# Substitutions in a nanobody against a Microbacterium TNase-like domain

Let's begin with the surface the binder is modeled to cover: a patch of helices, bordered by loops and a bit of strand. It belongs to our target, a TNase-like domain-containing protein from an unclassified Microbacterium, of which we may be seeing just one domain. Every structure and binding effect here is computed, not measured.

Here is the target: MAAAEAAEVVAVVDGDTIDVKTSAGESRVRIIGIDTPEIGRDGAAGDCYAIEARNFLDELLYGRKVELQSDSTQADVDAYGRLLRHVDVDGQSAAVLAIAAGTGYEYTYDKSYEGQSDHLAAEAAARDERVGLWGACPSVDR

And here is the starting nanobody: QVQLVESGGGLVQPGRSLRLSCAASGYTISKSIMAWYRQAPGKQRELVASIFPNGFALYADSVKGRFTISRDNGKNTVYLQMNSLKPEDTAVYYCNVLFSDYWGQGTQVTVSS

A model of the two together, with the target as the first chain:
Amino acid sequence: MAAAEAAEVVAVVDGDTIDVKTSAGESRVRIIGIDTPEIGRDGAAGDCYAIEARNFLDELLYGRKVELQSDSTQADVDAYGRLLRHVDVDGQSAAVLAIAAGTGYEYTYDKSYEGQSDHLAAEAAARDERVGLWGACPSVDR
Amino acid sequence: QVQLVESGGGLVQPGRSLRLSCAASGYTISKSIMAWYRQAPGKQRELVASIFPNGFALYADSVKGRFTISRDNGKNTVYLQMNSLKPEDTAVYYCNVLFSDYWGQGTQVTVSS
């Protein structure tokens, strides 16, 4: 495992992005290996299940201490300045929990990442049982 | 009014197996993520396994491959099958509804020769 860092979740931006406070200050984190429906902005409609995905992650993480882990297979920061991290709560991957709950998809940007097989298994289970977005949203082809 | 009651703990030799049960009353578990935690003396409580309504399960690295969480919604019960037990597995095991304050009182598991 790459280095782990304790953080407190101070905001949940959407189903795959959080704001955290560390000893170095406040940072925005994009969670590795998950892609959730997009929240609508500037008058644009959001994707089906986007609010539900944010609410799930909010209930899971808001106000809690989490462990942030970088992954040497991935960049440290993305093109938007967000930290790319695995986020663990109580020893469990937040991404795997969200994907299993049907609030997001497994996502591989360029290279496979640590724990990818768990994310894929969670997605397959959620899809096969029509959990969350898989049962509630029309025209989901994944 | 909500009760989670763990059972199945005991004293066993290393390498043996135990099966824990968590029976819920006053709460229907079928739509909840259910979890097993454990706490060894002098240590913080740690999440051991969780199971989603659809049957998908997650495990701590220390128990992966040896423990299996399962649920029987018809009996409103969650199970933890613990194989290849090690002295390090000695702890009080607690059942919990994830994201809630609903906890069982715990069952002791002791692995010793």

Numbering runs sequentially along each chain, without an antibody scheme. Each trial alters the best design so far, which I call the incumbent. The first incumbent is the starting nanobody, which has no reliable docked position.

## Ser50Lys and Phe99Tyr

The binder with Ser50Lys and Phe99Tyr is predicted to underperform the incumbent. We add a long, positive side chain in CDR2 and a hydroxyl in CDR3. Neither design docks convincingly, so we have no contacts to explain the difference.

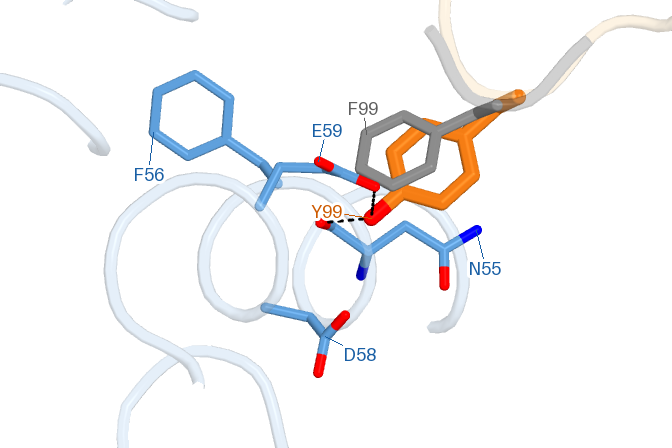
Phe99Tyr near target Asn55, Phe56, Asp58 and Glu59, the old binder overlaid on the new pose, with the old side chain gray, the new one orange and target residues blue. Here and below, any dashes link polar atoms that lie close in one sampled model; the description keeps to bonds found in a majority of the models.

## Phe56Met and Leu58Phe

The predicted affinity of the Phe56Met and Leu58Phe variant comes out behind the incumbent's. One CDR2 position gives up a ring and another acquires one. The placement stays uncertain, and we cannot blame either substitution individually.

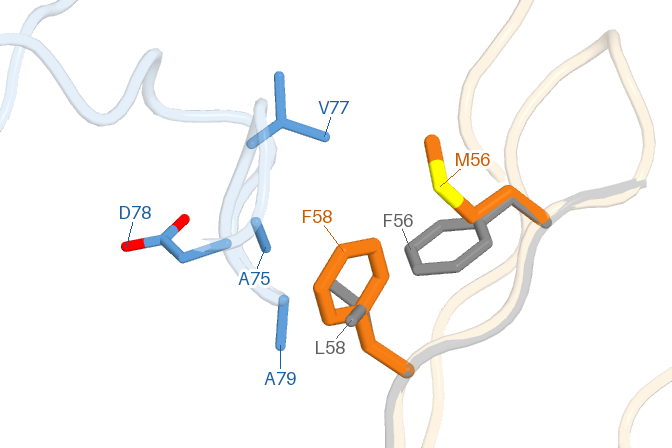
Phe56Met and Leu58Phe with target Ala75, Val77, Asp78 and Ala79, the old binder overlaid on the new pose.

## Phe56Tyr and Phe99Trp

The modeling suggests that Phe56Tyr with Phe99Trp loosens binding. Both binder positions stay aromatic while growing larger and gaining a hydrogen-bond donor, but no dependable interface emerges to tell us why that matters.

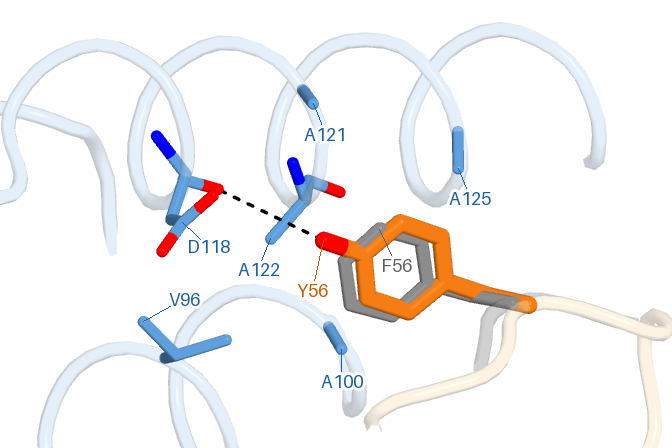
Phe56Tyr with target Val96, Ala100, Asp118, Ala121, Ala122 and Ala125.

## Phe56Ile

Phe56Ile is likely a setback. Here a single substitution trades a flat ring for a branched aliphatic group. That hints that being hydrophobic is not enough at binder position 56, although the pose is too uncertain to show a cause.

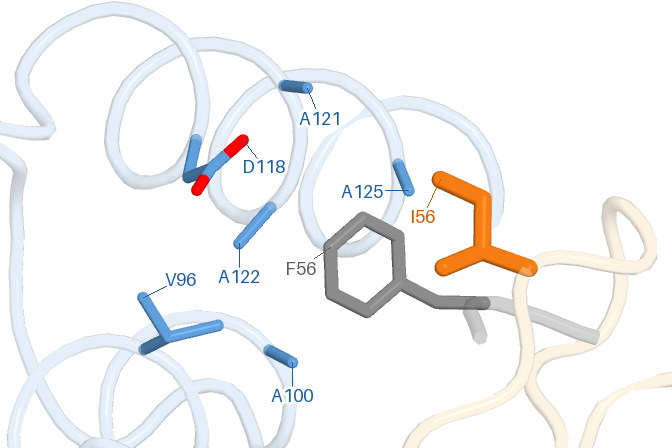
Phe56Ile with target Val96, Ala100, Asp118, Ala121, Ala122 and Ala125.

## Ser50Glu and Phe56Tyr

In terms of predicted binding, Ser50Glu with Phe56Tyr is a step backward. CDR2 gains a negative charge and becomes more polar, again without trustworthy contacts to interpret. The starting sequence remains the incumbent.

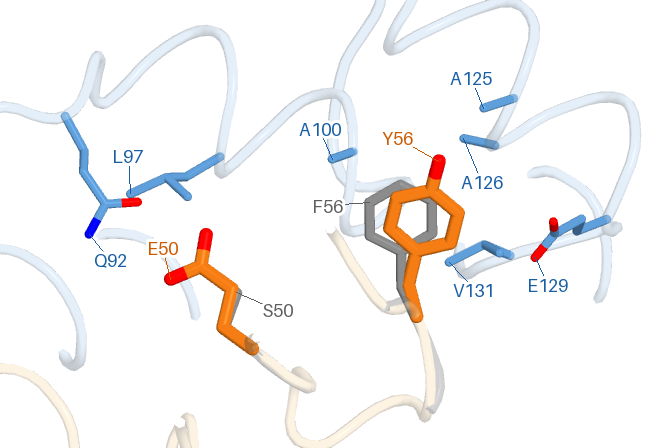
Ser50Glu and Phe56Tyr with target Gln92, Leu97, Ala100, Ala125, Ala126, Glu129 and Val131, the old binder overlaid on the new pose.

## Asn54Phe

Asn54Phe is predicted to be a strongly affinity-enhancing change. With asparagine at this CDR2 position, the binder has no settled pose. With phenylalanine it does, and the ring rests against target Ala125, Glu129 and Val131. A broad nonpolar face can cover alanine, valine and the carbon stem of glutamate, which plausibly anchors the loop. This becomes our incumbent.

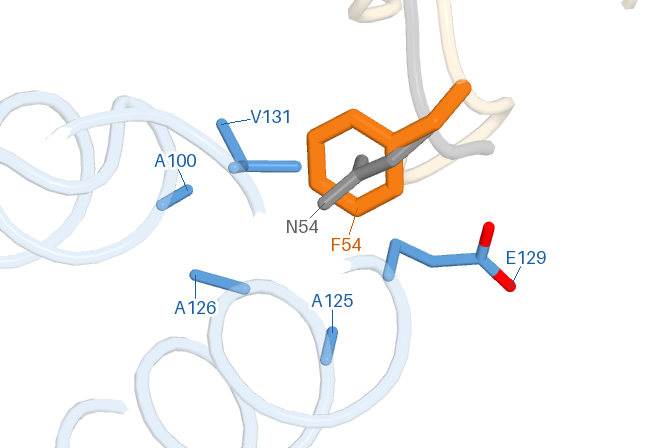
Asn54Phe with target Ala100, Ala125, Ala126, Glu129 and Val131.

## Lys31Thr and Leu58Ile

The binder with Lys31Thr and Leu58Ile is predicted to outbind the incumbent. Position 31, in CDR1, makes no consistent contact before or after. In CDR2, Leu58 lies against target Val96 and Leu97, and isoleucine keeps both while adding target Gln92. Its different branching may fit better, but the two substitutions are not tested apart. We carry both forward.

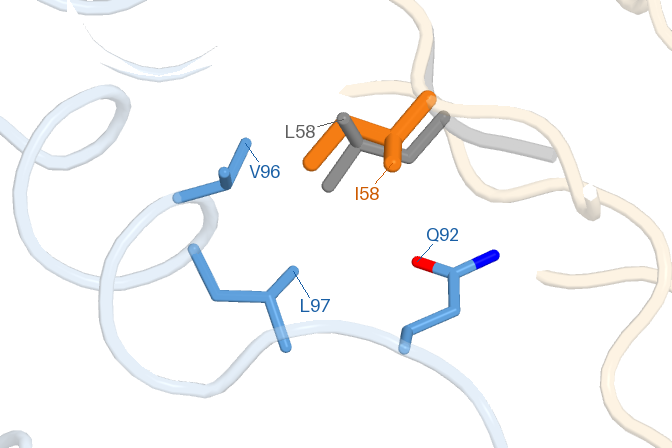
Leu58Ile with target Gln92, Val96 and Leu97.

## Phe99Glu

The computed affinity of the Phe99Glu variant falls behind the incumbent's. The CDR3 ring touches target Phe56, Glu59 and Leu60, whereas glutamate reaches only Glu59. We give up nonpolar contact and put one acid beside another, which probably costs us.

Elsewhere, the binder's framework Tyr37 shifts its hydrogen bond from the side chain of target Asp90 to that residue's backbone, and adds one to target Gln92. Binder Leu98 picks up target Leu60, while binder Leu47 loses target Asp90 and binder Phe56 loses target Ala121.

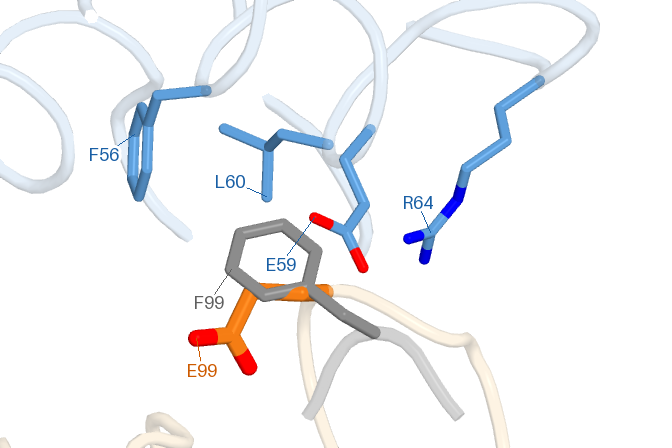
Phe99Glu with target Phe56, Glu59, Leu60 and Arg64.

## Phe52Gln and Ile58Val

The modeled complex suggests that Phe52Gln with Ile58Val greatly loosens binding. In CDR2, Phe52 covers target Leu97, Ala100 and Ala101, but glutamine keeps only Ala100. The shorter Val58 retains target Gln92 and loses Val96 and Leu97. Both substitutions withdraw from the same nonpolar stretch of helix, so either or both could be responsible.

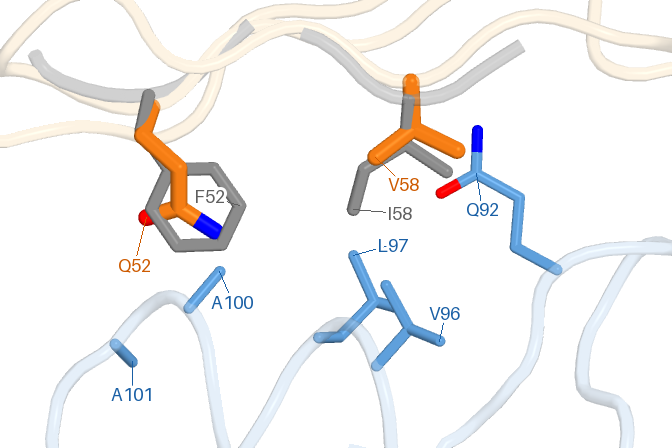
Phe52Gln and Ile58Val with target Gln92, Val96, Leu97, Ala100 and Ala101.

## Phe52Asp

Phe52Asp is likely a major setback. The ring that covers target Leu97, Ala100 and Ala101 becomes a short carboxylate, and the binder no longer docks reliably. Those side chains offer a charge nothing in exchange for its lost water, so I infer that position 52 needs to be nonpolar.

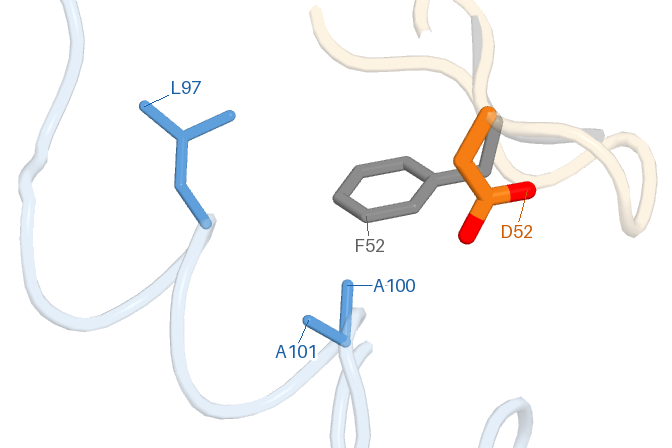
Phe52Asp with target Leu97, Ala100 and Ala101, the variant overlaid on the earlier design's pose.

## Tyr59Arg and Phe99Leu

For predicted binding, Tyr59Arg with Phe99Leu is a step back from the incumbent. Tyr59, in CDR2, only grazes target Gln92, and arginine finds no lasting partner. Leu99 keeps target Leu60 but lets go of target Phe56 and Glu59. Binder Leu98 gains target Leu97, yet binder Ile58 loses Gln92 and Leu97, and binder Leu47 loses Asp90. Thinner packing overall may explain the result.

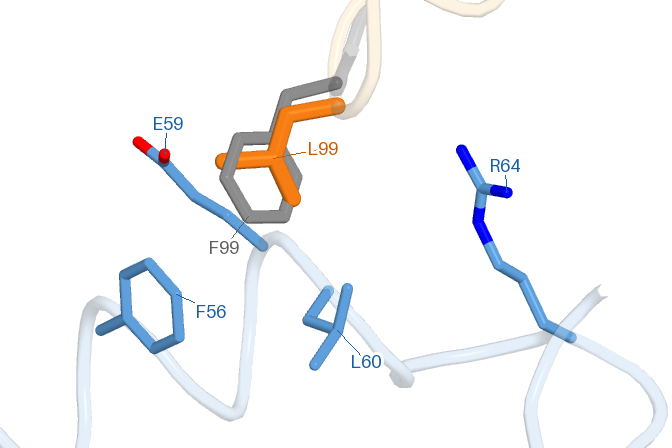
Phe99Leu with target Phe56, Glu59, Leu60 and Arg64.

## Phe52Leu and Phe99Gln

In the modeled complex, Phe52Leu with Phe99Gln is an affinity-enhancing change, and we keep both. Leu52 still covers target Ala100 and Ala101. It gives up target Leu97, which the binder's CDR1 residue Ile33 now reaches. Gln99 loses target Phe56 and Leu60 and touches only Glu59, as glutamate does, but without the like charge.

Binder Tyr37 now bonds to the backbone of target Asp90 and to Gln92, while binder Leu47 loses Asp90 and binder Ile58 loses Gln92. The same Tyr37 shift accompanies Phe99Glu, so it cannot be sufficient. The contacts do not fully explain this gain, and neither substitution can claim it alone.

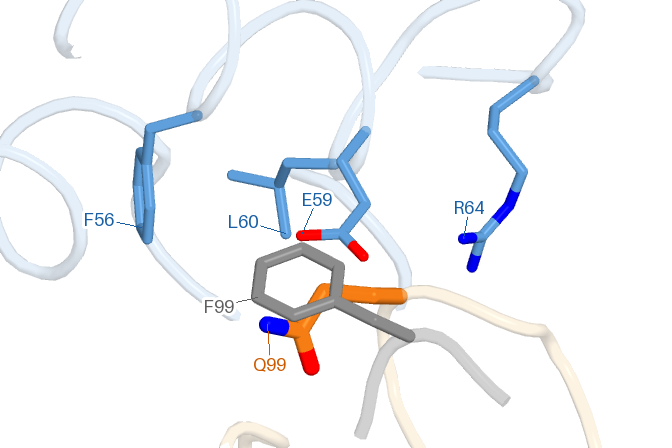
Phe99Gln with target Phe56, Glu59, Leu60 and Arg64.

## Phe54Asn and Gln99Phe

The binder with Phe54Asn and Gln99Phe is predicted to underperform the incumbent by a wide margin. Position 54 trades its contact with target Val131 for one with Glu129. Phe99 recovers target Phe56 and Leu60 alongside Glu59. Binder Phe56 and Ile58 also gain packing, while binder Ile33, Tyr37 and Leu98 each lose a contact. Given what Asn54Phe does alone, I suspect the missing ring at 54, though this pair cannot prove it.

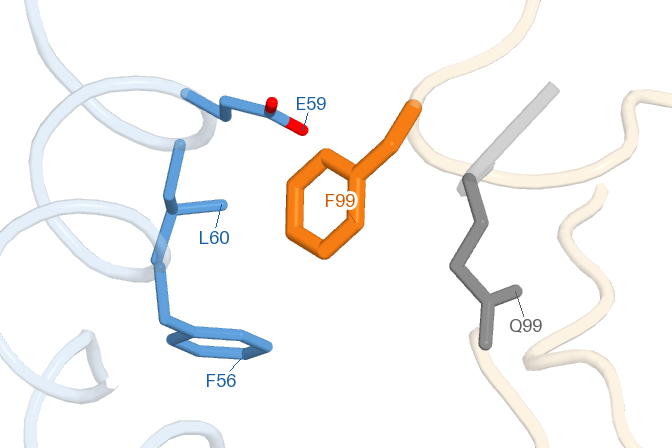
Gln99Phe with target Phe56, Glu59 and Leu60, the old binder overlaid on the new pose.

## Ile33Asp and Phe56Tyr

The predicted affinity of the Ile33Asp and Phe56Tyr variant comes out far behind. In the incumbent, Ile33 nestles against target Phe56 and Leu97, and the binder's own Phe56 lies over target Ala100, Ala122 and Ala125. The variant has no dependable pose. Bringing a charge and a hydroxyl onto these nonpolar surfaces is a plausible cause, but we cannot divide the blame.

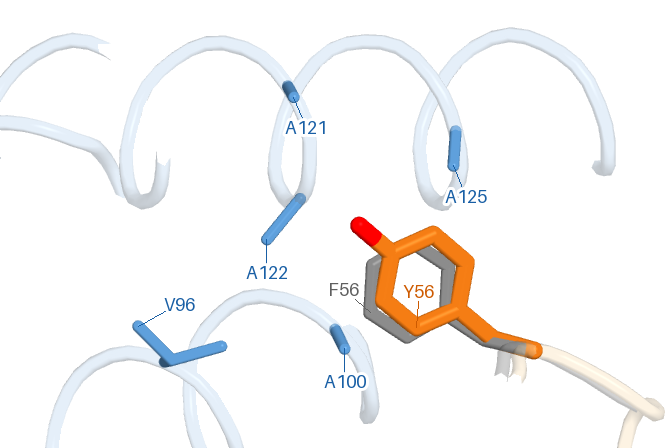
Phe56Tyr with target Val96, Ala100, Ala121, Ala122 and Ala125, the variant overlaid on the earlier design's pose.

## Ser50Leu and Leu98Gln

The modeling suggests that Ser50Leu with Leu98Gln sharply weakens binding. The incumbent's Ser50 hydrogen-bonds to target Gln92. Its Leu98, in CDR3, packs against target Leu60 and makes a backbone hydrogen bond to Arg64. After the substitutions, the docking becomes unreliable. Leucine cannot replace serine's hydrogen bond, and glutamine is a poorer partner for Leu60, so both may be mismatches.

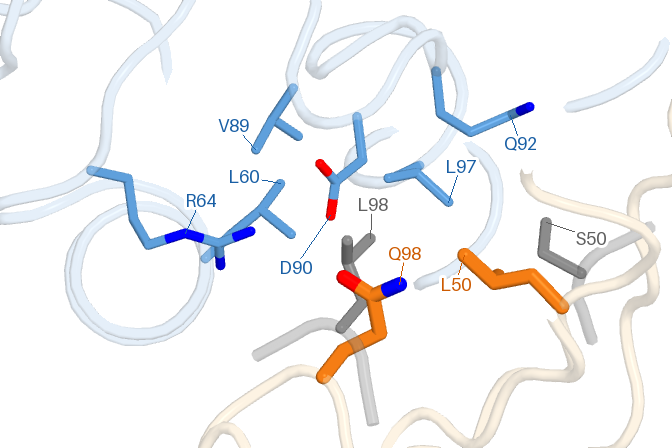
Ser50Leu and Leu98Gln with target Leu60, Arg64, Val89, Asp90, Gln92 and Leu97.

## What this target wants from a binder

Our best design carries Lys31Thr, Phe52Leu, Asn54Phe, Leu58Ile and Phe99Gln. It is predicted to bind far better than the start, with a confidently modeled interface.

Here is its sequence: QVQLVESGGGLVQPGRSLRLSCAASGYTISTSIMAWYRQAPGKQRELVASILPFGFAIYADSVKGRFTISRDNGKNTVYLQMNSLKPEDTAVYYCNVLQSDYWGQGTQVTVSS

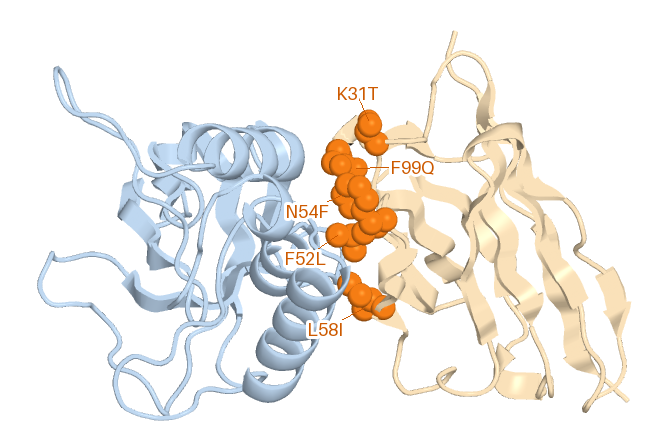
The whole final complex, with the target pale blue, the binder pale orange and side chains that differ from the start as orange spheres.

The predictions favor nonpolar side chains over the target's helices and the neighboring loop. The clearest case is phenylalanine at binder position 54, against target Val131. Around it, they favor leucine or phenylalanine at 52 over target Ala100 and Ala101, and phenylalanine at 56 over target Ala100, Ala122 and Ala125. Binder Ile33 covers target Phe56 and Leu97, and binder Leu98 covers Leu60, although each is only tested in a pair.

At the polar edge, the favored design uses binder Tyr37 and Ser50 for hydrogen bonds to target Gln92, with Tyr37 also bonding to the Asp90 backbone. Binder Leu47 packs against Gln92, and neutral Gln99 sits beside target Glu59. Binder Asp101 forms a salt bridge with target Arg64 but lies near the like-charged Asp90, a trade-off no trial tests.

What should we avoid? The predictions disfavor an acid at binder position 52 or 99 and, less directly, polar replacements at 33, 52, 56 and 98 or a larger side chain at 50. They favor keeping the nonpolar patch covered, with polar groups placed where the target offers them a partner.